Mutating a minibinder against a bacterial four helix bundle protein

The target is a four helix bundle protein from bacteria.

Target sequence: MRPFRELRVWDESHQLTLDVYRVTGSFPNDERFALTNQLRRAAYSVPFNIVEGTSRGDAECRQFLRIALGSAAELEYGLLLARDLGYLPDAEHESLSARITSVKRMLNAFIARLNATIESRTNKPPVPGRQRPMANGQRPGMQEPEAP

Starting binder sequence: MSLRRIDRILKDLRQQLRAFIKLRRFAKEQGYPPSVIKAYESLIKEAREDIRIIERRRRRRRRRRR

Here is the predicted structure of the unmutated complex.
Amino acid sequence: MRPFRELRVWDESHQLTLDVYRVTGSFPNDERFALTNQLRRAAYSVPFNIVEGTSRGDAECRQFLRIALGSAAELEYGLLLARDLGYLPDAEHESLSARITSVKRMLNAFIARLNATIESRTNKPPVPGRQRPMANGQRPGMQEPEAP
Amino acid sequence: MSLRRIDRILKDLRQQLRAFIKLRRFAKEQGYPPSVIKAYESLIKEAREDIRIIERRRRRRRRRRR
């Protein structure tokens, strides 16, 4: 449940969420329950769905990570819109956009590892009791490549 | 602001509150520093205040039947 790689992607998405809340705090008050709320929802949904997946089997975890990936893409677009509307300085947008790209890359790597594990284990028809077809001695930290 | 829009905003804010409560619990369970816990406590407080603001608008709107 607490592999080192999983904590890294969560930590990055958590920090990103805090910074989105910080930068949207200066947006016009008219946006508080509109664009600001939409951006904040997209941001917190990333770490939230990572957490939701951590207590699940691999197939369900993958589904939550796909939701997190969609939220990251939504956040990416919303921050571009905020820049084009003049609410977000170019330098902050560039920094946040690079960090969103990094989170998306880590999520895709995590999903790819789950895909491989699921296909190895289940093989289409179900293979009862097989959790790690490669070896029983493998540590849970093999769920994703090392994230930045 | 219409009642339908108000209800959508309330739904979003209540989901935000639930998400931060769960994220705070996760951070505690994983042993994250007190600064992370405090950040989520602040976000929970903000979400509750936003809910109060929008609930007040909802009560005012219902009283006027518009």

All structures and effects on binding are computed predictions, not measurements.

1. Problem: In the starting binder, our first baseline, helix 1 sets F20 against the target's Y21 and Y44, and L23 against its W10, P47, F48 and V51. What do F20Y and L23F do together? Solution: They are expected to reduce affinity greatly, and the baseline stays. The mutant cannot be placed reliably on the target. The larger side chains may crowd the interface, but neither can be singled out.

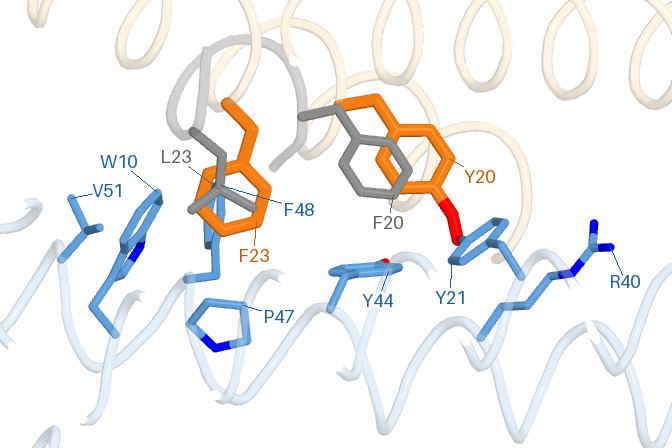
F20Y and L23F near target W10, Y21, Y44 and F48, with old side chains gray, new ones orange and target residues blue. In every panel, a dashed line is a polar contact in that particular model; the text counts only contacts that most of the models share.

2. Problem: The binder's I53, in helix 2, rests on target F33. How does I53E fare? Solution: This mutant is expected to enhance affinity and becomes the baseline. E53 makes no lasting contact with the target, but binder E46 gains a salt bridge to target R32. Extra negative charge may suit the surroundings of this arginine, so the benefit is probably indirect.

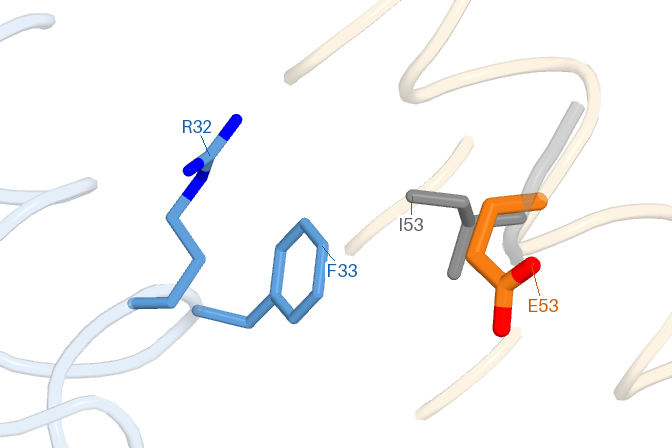
I53E beside target R32 and F33.

3. Problem: V36, in binder helix 2, lies against target H14. What follows from V36Q? Solution: Reduced affinity is expected, so valine stays. Q36 only grazes target D11, H14 and Q15. Binder Q16 gains packing with target Y21, while the salt bridge from binder E46 to target R32 disappears. A compact nonpolar group may fit the histidine ring better than a long polar one.

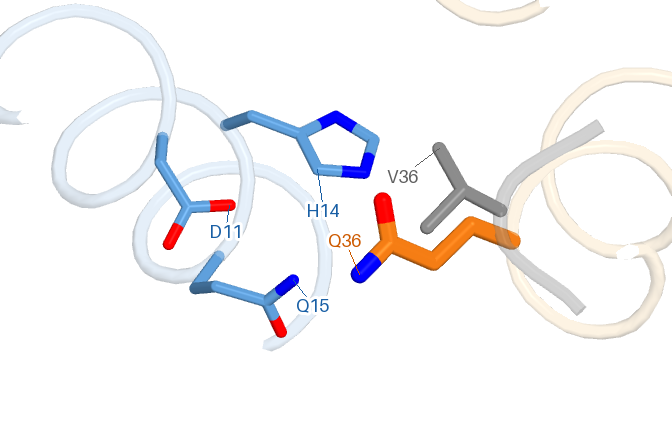
V36Q with target D11, H14 and Q15.

4. Problem: In binder helix 1, F26 contacts target W10 and V51. What is the effect of F26W? Solution: Tryptophan is expected to enhance affinity and is carried forward. W26 keeps both partners while other contacts shift: binder L23 trades target P47 for V51, binder K22 leaves V51, and binder V36 leaves target H14. The broader indole ring plausibly covers this hydrophobic patch more fully.

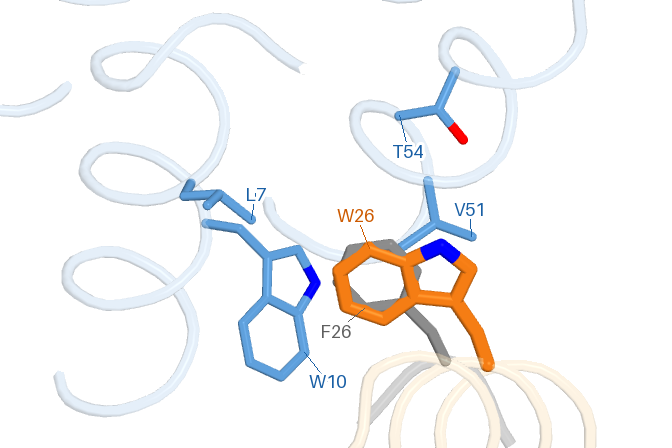
F26W among target L7, W10, V51 and T54.

5. Problem: The small A19 of binder helix 1 meets target Y44 and F48. How does A19K compare? Solution: Affinity is expected to stay about the same, and the baseline keeps alanine. K19 contacts F48 but not Y44, and binder F20 loses target Y21. Lysine may be flexible enough to turn its charge toward solvent while its carbon chain lies along the ring.

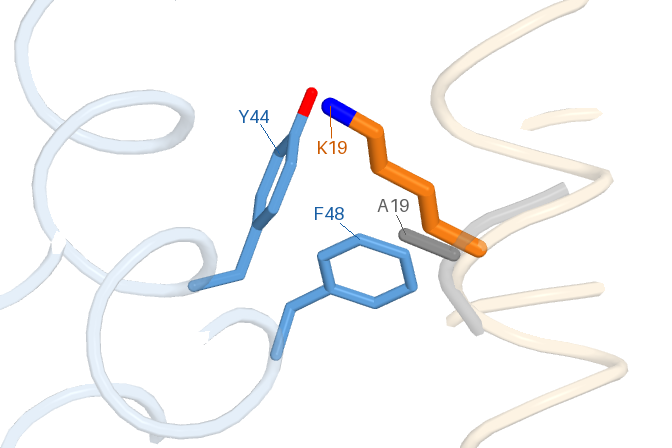
A19K next to target Y44 and F48.

6. Problem: In binder helix 1, Q16 hydrogen-bonds to target Y21 and meets Y44 through packing and a backbone hydrogen bond, while W26 covers target W10 and V51. What happens with Q16S plus W26L? Solution: The pair is expected to reduce affinity sharply and is dropped. No dependable binding arrangement emerges. Both smaller side chains may fall short of their partners, though their effects cannot be separated.

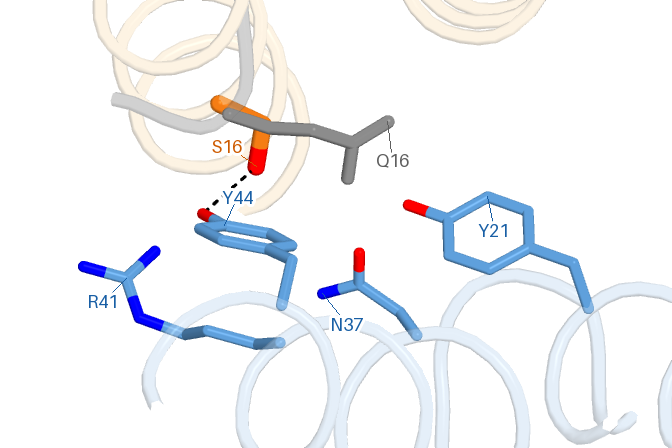
Q16S with target Y21, N37, R41 and Y44.

7. Problem: I37, in binder helix 2, has no persistent contact with the target. What does I37V do? Solution: Essentially no change in affinity is expected, and isoleucine remains. V37 also stays clear of the target, although binder V36 regains target H14. Removing a methylene group probably matters little at a position outside the interface.

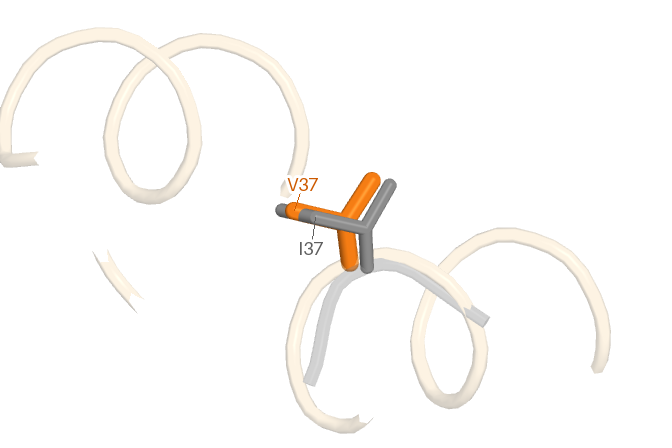
I37V, with no target residue near enough to draw.

8. Problem: Y32, in the binder's loop, leans on target W10 and D11 and hydrogen-bonds to D11. How does Y32N fare? Solution: It is expected to reduce affinity, so tyrosine is retained. N32 merely brushes W10, and binder L23 loses that tryptophan. Asparagine can form hydrogen bonds, but it seems to lack the reach for D11 and has no ring to offer W10.

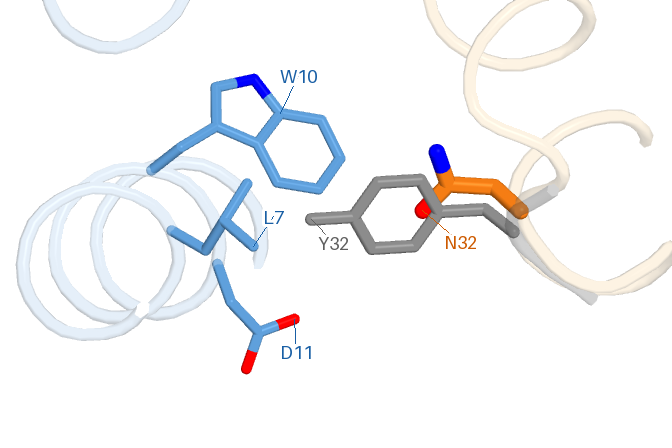
Y32N near target L7, W10 and D11.

9. Problem: Q30, in binder helix 1, makes only glancing contact with target R2. What comes of Q30A? Solution: The mutation is expected to reduce affinity and is not kept. A30 has no consistent partner on the target. Losing so faint a contact does not readily explain the result.

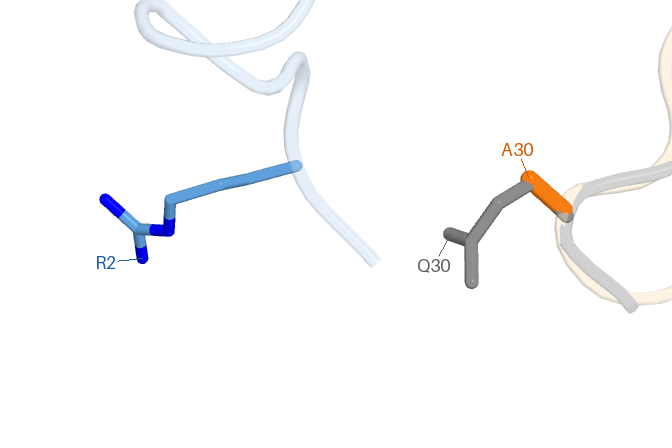
Q30A beside target R2.

10. Problem: F20 in binder helix 1 contacts target Y21 and Y44, and A39 in helix 2 contacts target L18. What do F20L and A39S do together? Solution: Enhanced affinity is expected, and both mutations enter the baseline. L20 only skims the tyrosines, while S39 keeps L18. Binder L13 gains target F33, binder V36 gains target H14, and binder L23 exchanges target V51 for P47. Less bulk at position 20 may let the helices settle better, but neither mutation can be credited alone.

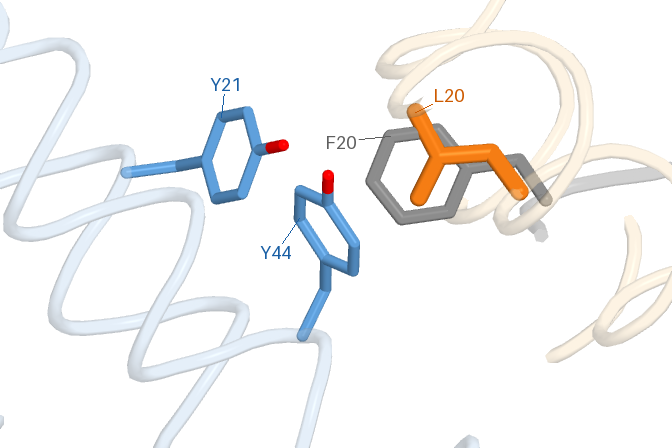
F20L with target Y21 and Y44.

11. Problem: D12 in binder helix 1 forms a salt bridge with target R41, and the loop's Y32 now touches target F4 and W10 and hydrogen-bonds to D11. What results from D12E with Y32K? Solution: Together they are expected to reduce affinity, and the baseline stands. E12 hydrogen-bonds to target N37 in place of pairing with R41. K32 keeps W10 and forms a salt bridge to D11 but loses F4, and binder Y40 loses W10. The new interactions apparently do not repay the lost ones; either mutation could be responsible.

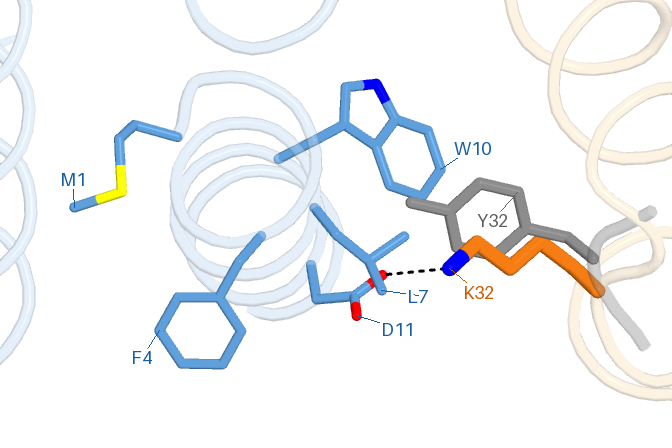
Y32K near target F4, W10 and D11.

12. Problem: L23, in binder helix 1, now sits among target W10, P47 and F48. What is the effect of L23Y? Solution: A large reduction in affinity is expected, so leucine stays. Y23 retains only F48. Also gone are binder Q16's backbone hydrogen bond to target Y44, binder K22's contact with F48, and binder Y32's hydrogen bond to target D11. Such scattered losses suggest that the bulky ring wedges the surfaces apart.

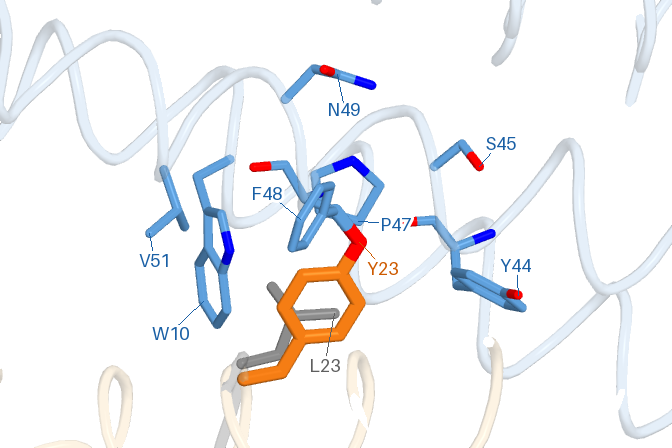
L23Y among target W10, P47, F48 and V51.

13. Problem: The same binder L23, against target W10, P47 and F48, undergoes L23E. How does this mutant compare? Solution: It is expected to reduce affinity severely and is discarded. Its position on the target is too uncertain to assign contacts. A likely cause is the cost of stripping water from a carboxylate to bury it among nonpolar side chains.

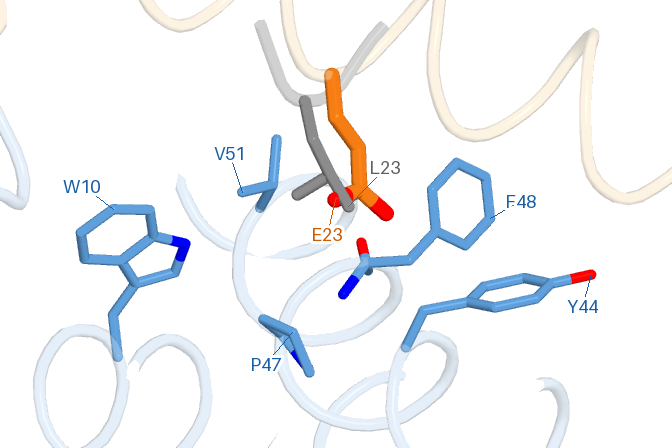
L23E with target W10, P47, F48 and V51.

14. Problem: K22, in binder helix 1, lies along target F48 and forms a salt bridge with E52. What does K22Q do? Solution: Glutamine is expected to reduce affinity greatly, and lysine remains. Q22 keeps F48 but has no charge to pair with E52. Binder W26 also loses target L7, and binder Y40 loses target W10. The salt bridge may therefore help hold the surrounding interface in place.

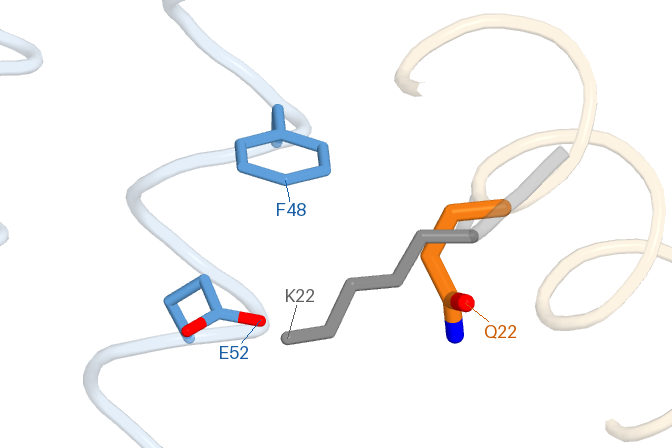
K22Q beside target F48 and E52.

15. Problem: R5, early in binder helix 1, lightly brushes target F33 and A34. What follows from R5L? Solution: Expected affinity is about unchanged, so the baseline keeps arginine. L5 finds no regular partner on the target. The position is probably too peripheral for a hydrophobic side chain to make use of F33.

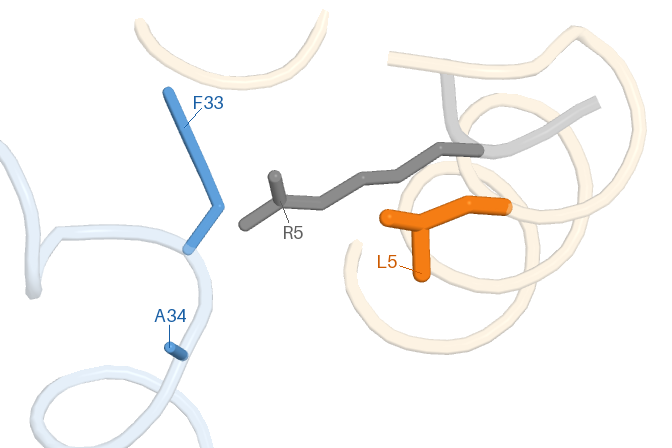
R5L near target F33 and A34.

16. Problem: W26, in binder helix 1, now spans target L7, W10 and V51. How does W26A fare? Solution: This mutation is expected to reduce affinity steeply, and tryptophan stays. A26 reaches only V51, and binder R57 loses target F33. Together with the predicted gain from F26W, this suggests that the patch rewards a broad aromatic surface, which a methyl group cannot supply.

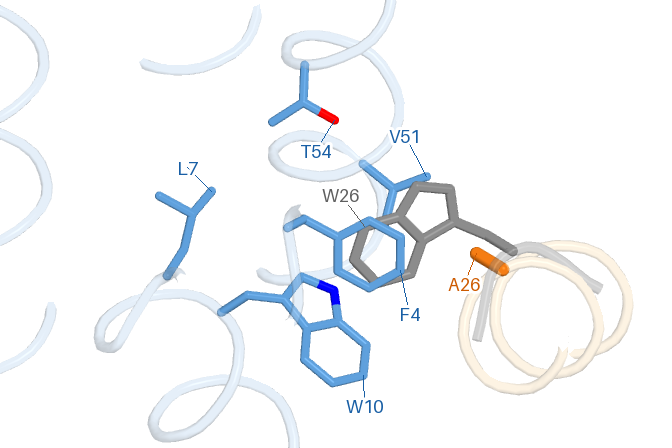
W26A among target L7, W10 and V51.

17. Problem: S39, in binder helix 2, rests against target L18. What happens with S39L? Solution: Greatly reduced affinity is expected, and serine is retained. Despite its size, L39 hardly meets L18. Binder E46 gains packing with target R32, but binder L23, V36 and Y40 lose target F48, H14 and W10, respectively. Since alanine and serine both fit here, leucine probably overfills a narrow gap.

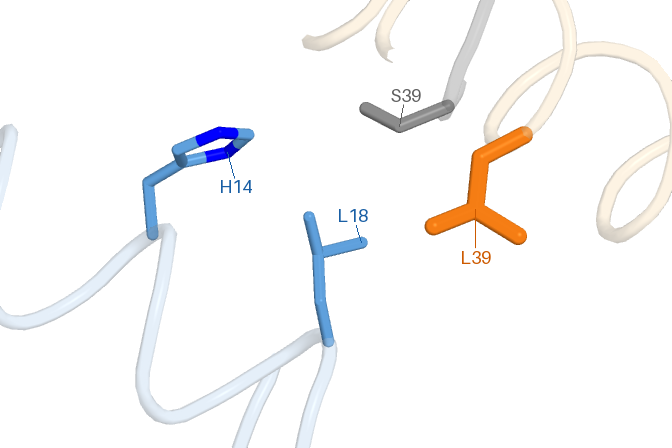
S39L next to target H14 and L18.

18. Problem: A19, in binder helix 1, still contacts target Y44 and F48. What comes of A19L? Solution: Leucine is expected to reduce affinity, so alanine stays. L19 keeps both partners, binder L20 gains Y44, and binder S39 hydrogen-bonds to target H14, but binder Q16 loses its backbone hydrogen bond to Y44. Length alone is an unlikely cause, given the tolerated lysine; branched leucine may be less able to bend out of the way.

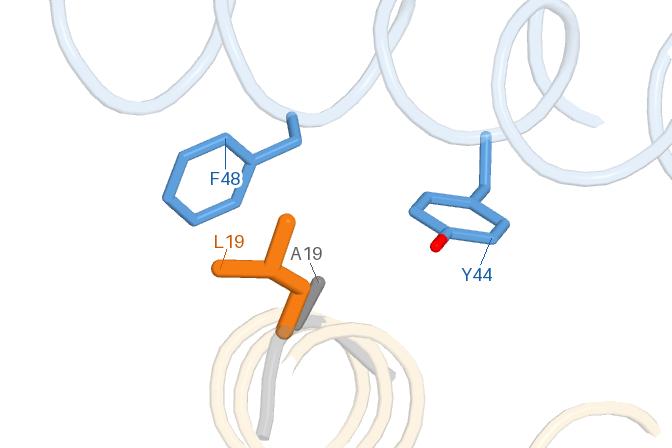
A19L beside target Y44 and F48.

19. Problem: Binder L23, in helix 1, contacts target W10, P47 and F48. What is the effect of L23A? Solution: The mutation is expected to reduce affinity greatly and is dropped. A23 has no lasting target contact, binder W26 loses target L7, and binder Y32 loses its hydrogen bond to target D11. Alanine likely leaves this site underfilled, where tyrosine seems too bulky and glutamate too polar.

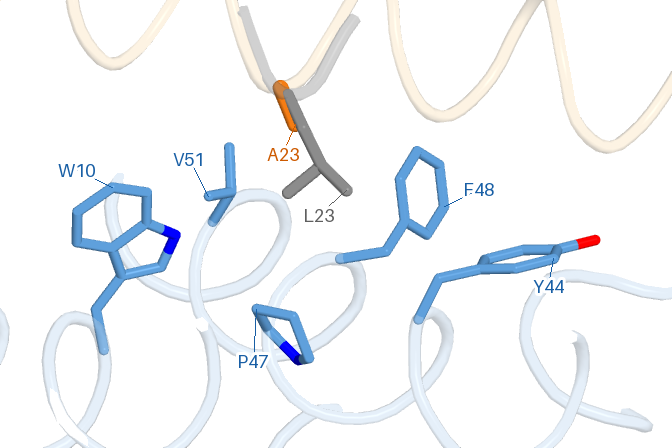
L23A with target W10, P47, F48 and V51.

The best design is mutant 10, which carries F20L, F26W, A39S and I53E. Together these mutations are expected to enhance affinity greatly over the starting binder, and the interface is predicted with confidence.

Final binder sequence: MSLRRIDRILKDLRQQLRALIKLRRWAKEQGYPPSVIKSYESLIKEAREDIREIERRRRRRRRRRR

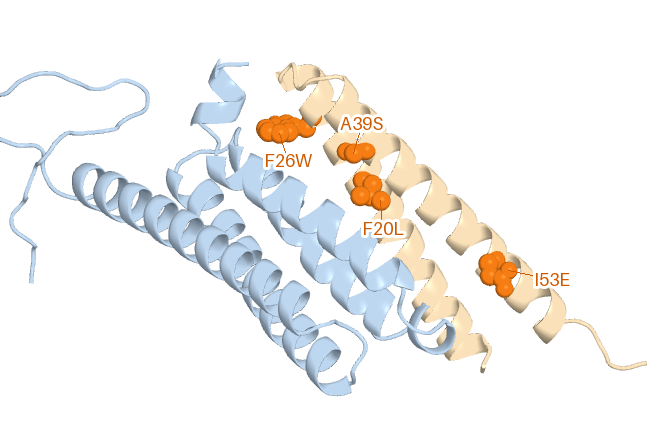
The whole final complex, with the target pale blue, the binder pale orange and side chains that differ from the start as orange spheres.

The predictions favor a binder that closely fits the target's hydrophobic surface around W10, P47, F48 and V51. That means a medium-sized aliphatic leucine at binder position 23 and a broad tryptophan at 26. Beside them, a positive lysine at 22 pairs with target E52, and a tyrosine at 32 offers a ring to target W10 and a hydrogen bond to D11. Compact residues are favored at binder positions 36 and 39, facing target H14 and L18. Alanine suits position 19, where lysine is also tolerated, and leucine at 20 is supported only together with serine at 39.

Toward the other end, the predictions favor acidic binder residues near the target's arginines: D12 pairs with R41, E46 with R32 and R40, and D50 with R32, while E53 seems to help indirectly. Binder I9, L13 and I54 gather around target F33, binder Q16 links target Y21 and Y44, and binder Y40 meets target W10 and H14, though none of these contacts is tested alone. Binder positions 5 and 37 appear tolerant of the mutations tried.

The changes to avoid, by these predictions, are a large ring, a negative charge or a tiny side chain at binder position 23, loss of the charge at 22, and removal of the ring at 26 or 32. Leucine at 19 or 39, glutamine at 36 and alanine at 30 are also disfavored.